Editing a nanobody against a multi-ubiquitin domain-containing protein

The target, from a Bacillota multi-ubiquitin domain-containing protein: MEQNFKKVYVGVELEVSPEGKVRPVSITYVDGITYEVDRVRQVTRAHATKVVGTGIRYSIVVKGKDTFLFEDEGKWFVEGHAEN

The starting nanobody: EVQLVESGGGVVQPGGSLRLSCAASGFTFSDYAMYWYRQAAGIERELIAAISIDGSTYYVDSVKGRFTISRDNSENTMYLQMNSLRAEDTGLYYCARFQGPGRPGRVIVNQFGSWGQGTLVTVSS

Computed backbone of the complex, before any changes:
Amino acid sequence: MEQNFKKVYVGVELEVSPEGKVRPVSITYVDGITYEVDRVRQVTRAHATKVVGTGIRYSIVVKGKDTFLFEDEGKWFVEGHAEN
Amino acid sequence: EVQLVESGGGVVQPGGSLRLSCAASGFTFSDYAMYWYRQAAGIERELIAAISIDGSTYYVDSVKGRFTISRDNSENTMYLQMNSLRAEDTGLYYCARFQGPGRPGRVIVNQFGSWGQGTLVTVSS
């Protein structure tokens, strides 16, 4: 693939349980637009090969599309492409 | 006017403990989620802990089990108990308030709001 993958940092609203478990409920991009997270399908310790080194990967649904949300040491980001 | 004043920083040895305080004024403290950030030299300010209006807590992995965030709404004060301190914990520690009123069980990360002046923590032998 010729496309570059990059981190696109986002704001995230988290639901936090009394036990300290977190669930992302919305994502806000730098332009201020907020998208609801419709569903969290899976949470895994992520070692993404193209965008992300370590941390946690959330497999989520946003506007009906599957996507990944990443967290590493309090920084939250999604995948971006140079041509997108 | 929103004011946040951090205190309790100092020089400690590795393995030591410190308790930071954040005194808040100029707003209804109990209505806002509160946050601790830290900034080491040459690094962007990073979130380390947050506490919602109902007392639910969030920690980044590097401080889980070592740091405890708490709040006392009757004293308009937030705390950070830091145990088992490491050299990598050295930095300027800021308390912060989210820009709008919070919701129970919710915190917003990468937030924009009001900040204190910071209190310096140095972990050195």

The site centred on the target strand from V12 to V16. The binder's CDR3 ran alongside it, with G105, V107 and V109 making backbone hydrogen bonds to target V16, L14 and V12, respectively. CDR2 covered nearby hydrophobic side chains, and the framework approached target E73. All structures and binding changes here came from computational prediction rather than measurement.

The first mutant was T57Y/N110L. T57 in CDR2 only grazed target V16 and G20, while N110 in CDR3 hydrogen-bonded to the backbone of target V10. The pair was predicted to be affinity-neutral, so the starting design remained the current lead. Y57 lay against target P18, E19 and G20 and bonded to the P18 backbone, and L110 met target G11. The added contacts may merely have offset the lost bond.

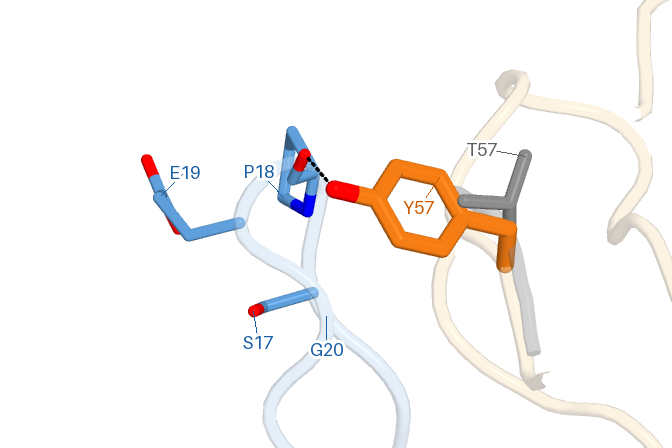
T57Y beside target S17, P18, E19 and G20, with the old side chain gray, the new one orange and the target blue. In every panel, a dashed line is a polar contact in that particular model; the discussion ignores those that don't recur across predictions.

R106H/V109N edited CDR3, where R106 formed a salt bridge with target E13 and V109 nestled against target V12, L14 and W76. Predicted binding was greatly impaired, and the mutant could not be placed reliably. Removing a charge pair while putting an amide into a hydrophobic patch was the likely cause.

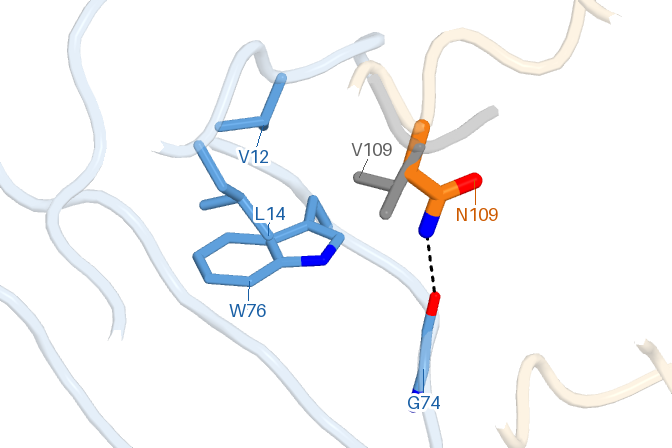
V109N with target V12, L14, G74 and W76.

Y58V/V107F changed Y58 in CDR2, which covered target L14 and V22, and V107, which also touched L14. Modelled binding strength was lower than for the current lead. The binder shifted, bringing V58 to target P18 and pairing the F107 backbone with target V16 instead of L14. Redistributing bulk probably upset the alignment of the strands.

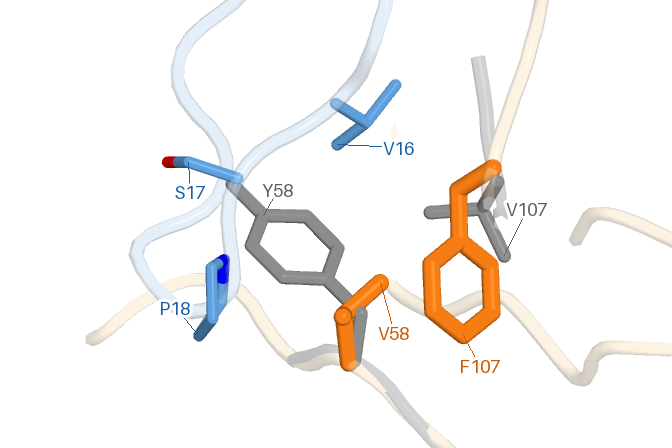
Y58V/V107F near target V16, S17 and P18, with the old binder laid onto the new pose.

F98R/Q99L altered CDR3 residues that had no lasting contact with the target. The prediction placed it far below the current lead. No dependable pose emerged, and direct contacts did not explain the loss.

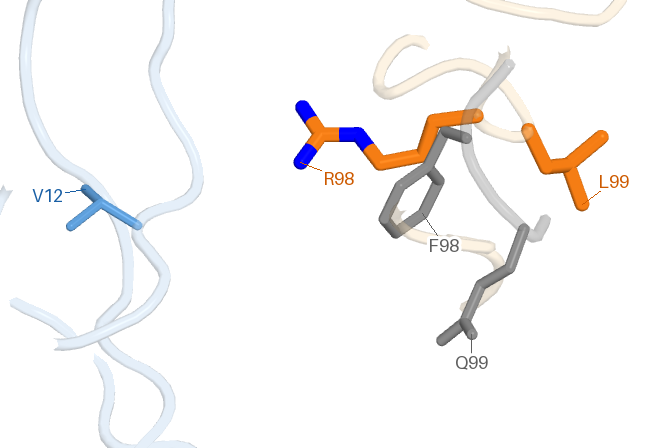
F98R/Q99L, laid onto the earlier pose, with target V12.

Y58N/N110H replaced the ring lying on target L14 and V22 and the amide bonded to target V10. It left the nanobody a much weaker predicted binder, without a settled pose. Since position 110 had accepted leucine, losing the Y58 ring seemed the likelier cause, though the edits were not separated.

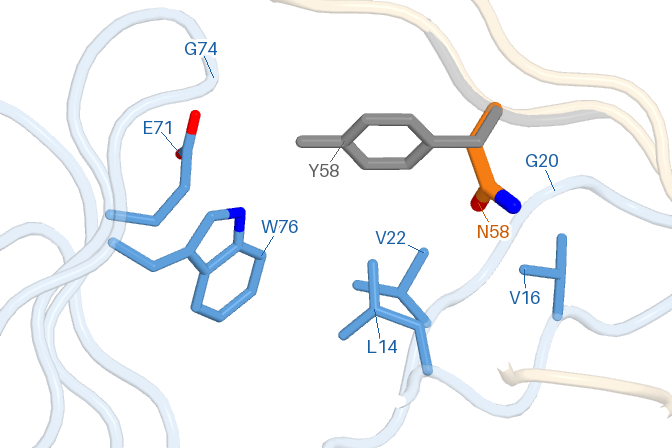
Y58N, laid onto the earlier pose, among target L14, V16, V22, E71 and W76.

F98L/V107I combined an edit away from the contact surface with one at V107, whose backbone and side chain both met target L14. This variant was predicted to bind more strongly and became the current lead. I107 kept the backbone bond and rested its side chain on target V16, while L98 made no steady contact. Isoleucine may have fitted better, but an indirect effect of L98 was also possible.

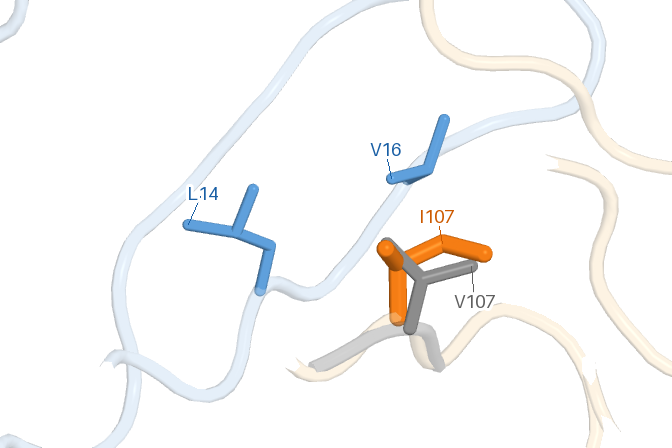
V107I beside target L14 and V16.

S56N/V109L changed S56 in CDR2, which touched target V16, and V109, which now touched target V12 and W76. It was classed as affinity-enhancing in the prediction, and both edits were carried forward. N56 bonded to the backbone of target V16 and extended over S17 and P18. L109 reached target L14 as well, and framework D61 gained a backbone hydrogen bond to target E73. Both larger side chains plausibly filled spare room.

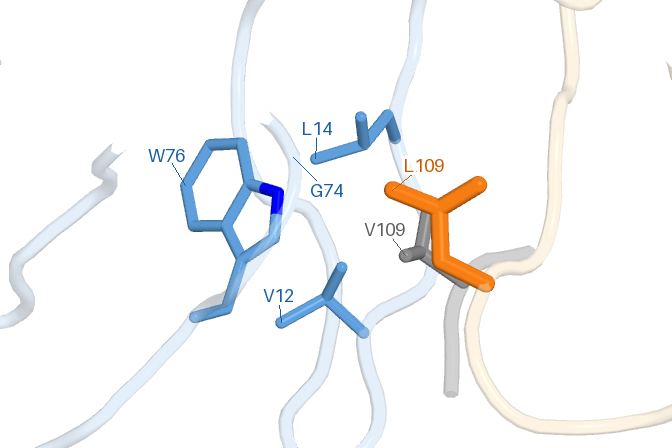
V109L with target V12, L14, G74 and W76.

N56M/L109H replaced the amide bonded to target V16 and the leucine against target V12, L14 and W76. Computed binding was severely impaired. M56 lost the hydrogen bond, and the H109 side chain retained only target W76. Methionine lacks a side-chain donor, and histidine was probably too polar for the patch.

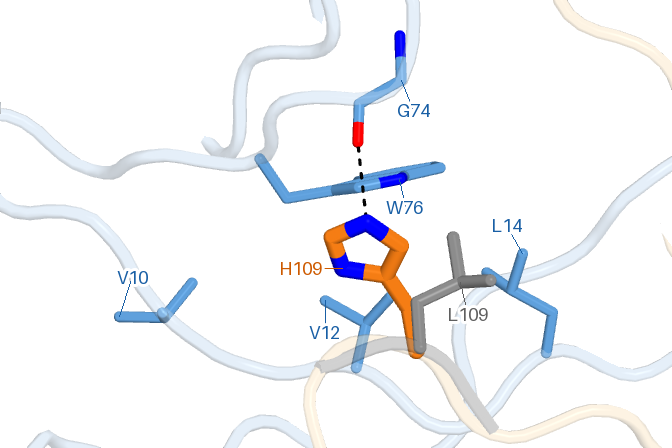
L109H with target V10, V12, L14, G74 and W76.

R106S/L109N changed the arginine paired with target E13 and that same leucine. Predicted binding strength was far lower than for the current lead. S106 hydrogen-bonded to target E13, and N109 to the backbone of target G74, but packing against target V12 and L14 disappeared. New hydrogen bonds apparently could not replace a salt bridge and buried hydrophobic surface.

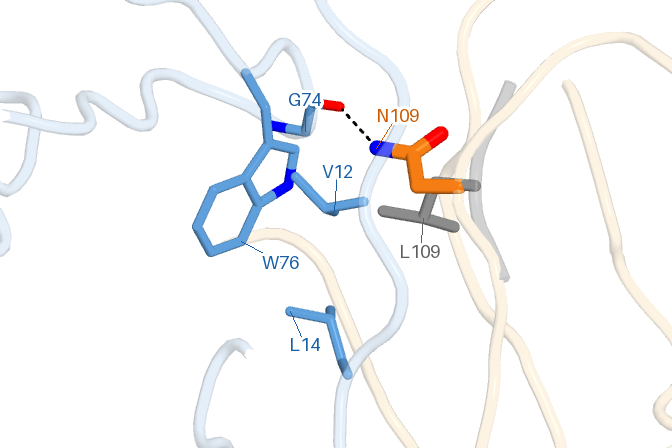
L109N with target V12, L14, G74 and W76.

T57H/G105Y involved T57, at the fringe of the site, and G105, whose backbone paired with target V16. The model put it far below the current lead and found no reliable placement. Glycine allows tight spaces and unusual backbone angles, so a tyrosine there may have distorted CDR3.

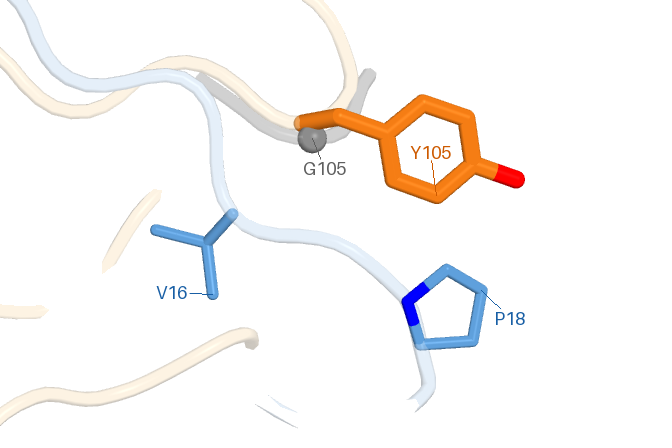
G105Y near target V16 and P18.

G105R/I107L changed that glycine again, along with I107, which bonded to target L14 and leaned on V16. The result was a much weaker binder in the prediction, with an uncertain pose. This fitted a need for glycine, although leucine's different branching could have contributed.

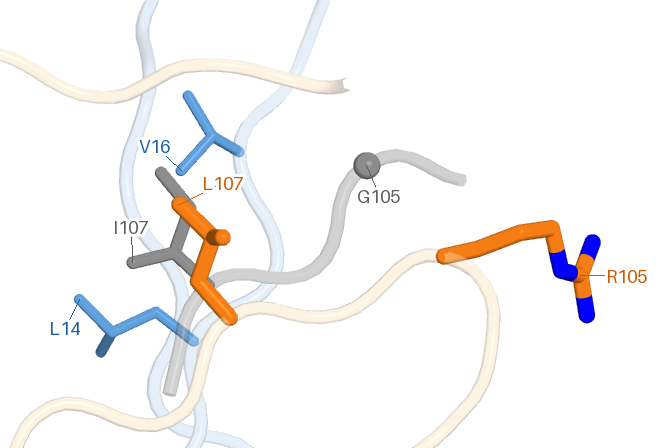
G105R/I107L beside target L14 and V16.

N56S/L109P edited the asparagine spanning target V16 to P18 and the leucine whose backbone paired with target V12. The variant was expected to bind less strongly than the current lead. S56 still bonded to target V16 but no longer reached S17 or P18. P109 kept the hydrophobic contacts but lost the backbone bond. Proline has no amide hydrogen, which probably explained part of the decline.

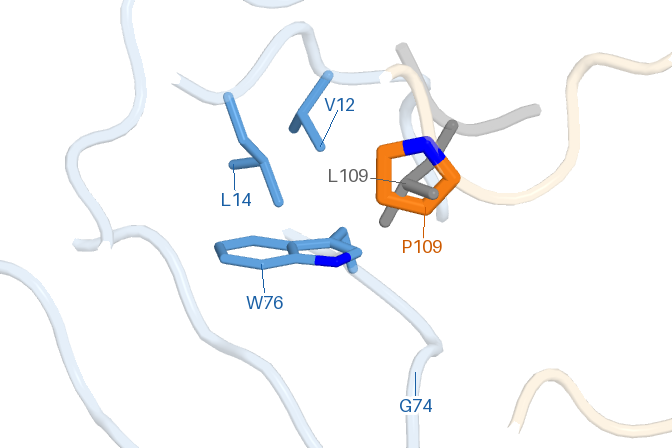
L109P with target V12, L14, G74 and W76.

G105S/I108V altered the glycine paired with target V16 and the isoleucine resting on target E13. The predicted classification was affinity-reducing. Both contacts survived, although binder D61 lost its bond to target E73. Local contacts offered little explanation, but even serine may have strained the loop at 105.

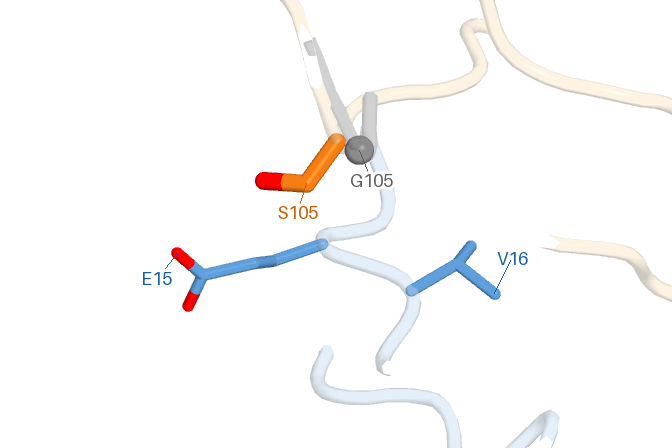
G105S beside target E15 and V16.

L98R/Q111G changed CDR3 residues that did not consistently touch the target. Modelled binding improved, and this became the current lead. Neither new residue made steady contact, so any benefit presumably came through loop shape or flexibility. Arginine at 98 was evidently acceptable here, suggesting that the F98R/Q99L loss arose from Q99L or the different surrounding sequence.

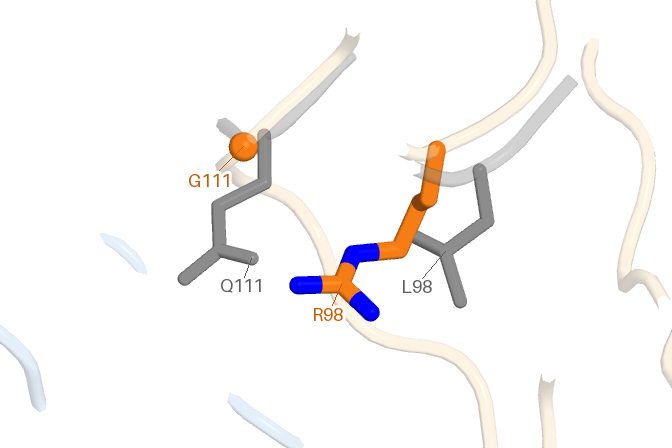
L98R/Q111G, with no target residue close enough to be drawn.

N56W/Y58K replaced N56, bonded to target V16, and Y58, which now lay against target L14, V22 and W76 and hydrogen-bonded to W76. Computed binding strength fell far below that of the current lead, and no trustworthy pose remained. Tryptophan may have crowded the site, while lysine brought charge to a largely hydrophobic surface.

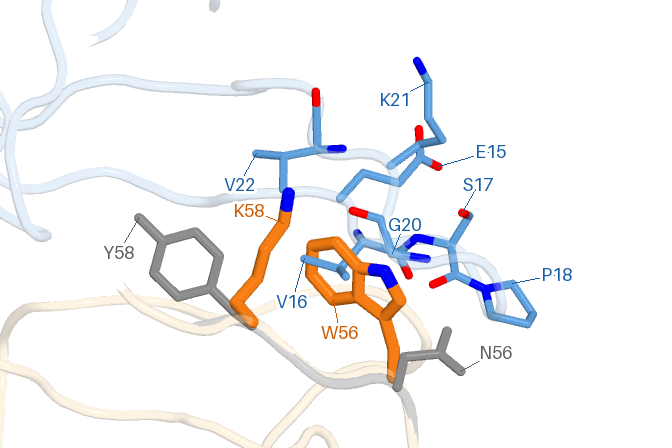
N56W/Y58K, laid onto the earlier pose, near target V16, S17, P18 and V22.

N56H/I108N changed the same asparagine and the isoleucine on target E13. The prediction placed it about level with the current lead, which was retained. H56 reproduced asparagine's hydrogen bond and packing, and N108 still touched target E13. Position 56 seemed to accept another modestly sized donor, and 108 did not appear to need a hydrophobic side chain.

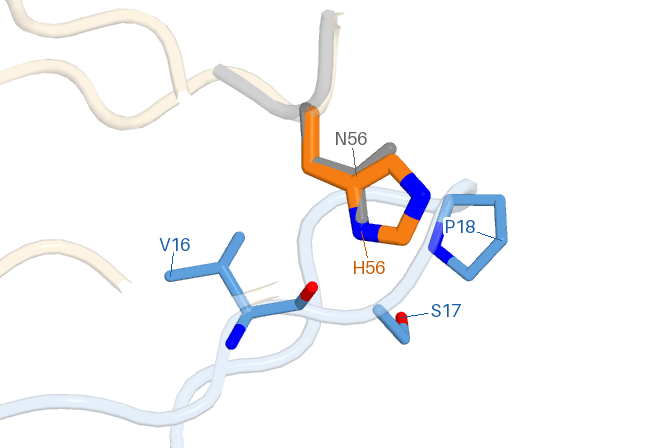
N56H beside target V16, S17 and P18.

R106L/I107L replaced the arginine lying across target E13 and E15 and the isoleucine on target V16. It left the nanobody a weaker predicted binder. L107 kept isoleucine's contacts, whereas L106 touched only target E15, so the lost salt bridge to E13 was the likelier cause.

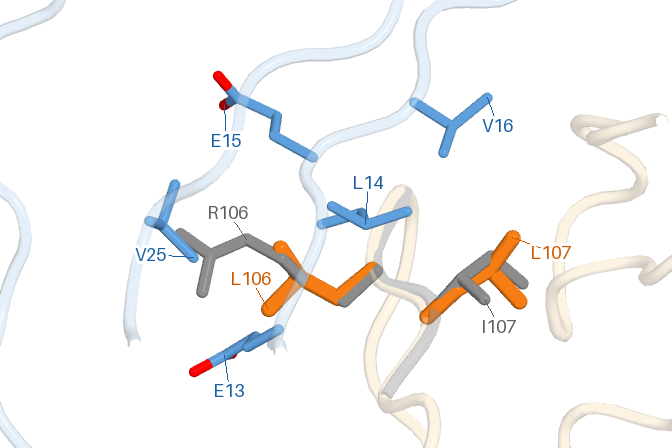
R106L/I107L with target E13, L14, E15, V16 and V25.

The best design overall carried S56N/F98R/V107I/V109L/Q111G and was predicted to bind far better than the start, with a confidently modelled interface.

Its sequence: EVQLVESGGGVVQPGGSLRLSCAASGFTFSDYAMYWYRQAAGIERELIAAISIDGNTYYVDSVKGRFTISRDNSENTMYLQMNSLRAEDTGLYYCARRQGPGRPGRIILNGFGSWGQGTLVTVSS

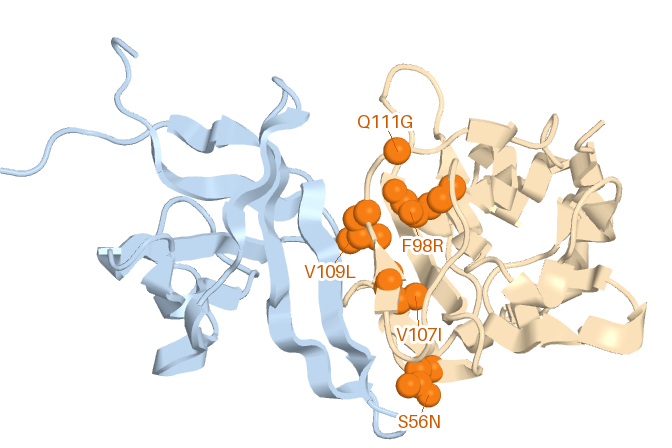
The final complex, with the target pale blue, the binder pale orange and side chains that differ from the start as orange spheres.

The predictions favored a binder whose CDR3 backbone paired with target V16, L14 and V12 through positions 105, 107 and 109. Because edits came in pairs, individual preferences remained inferences. They pointed to glycine at 105, arginine at 106 for target E13, isoleucine at 107, and leucine at 109 against target V12 and W76. In CDR2 they favored a modestly sized hydrogen-bond donor at 56, asparagine or histidine, and tyrosine at 58 over target L14, V22 and W76. Binder R98 and G111 were favored together without steady contact. At the rim, framework E44 and D61 formed salt bridges with target K75 and R45, though neither was tested by an edit.

The changes to avoid, by these predictions, were adding a side chain at 105, removing the charge at 106 or the ring at 58, and placing a polar residue or proline at 109.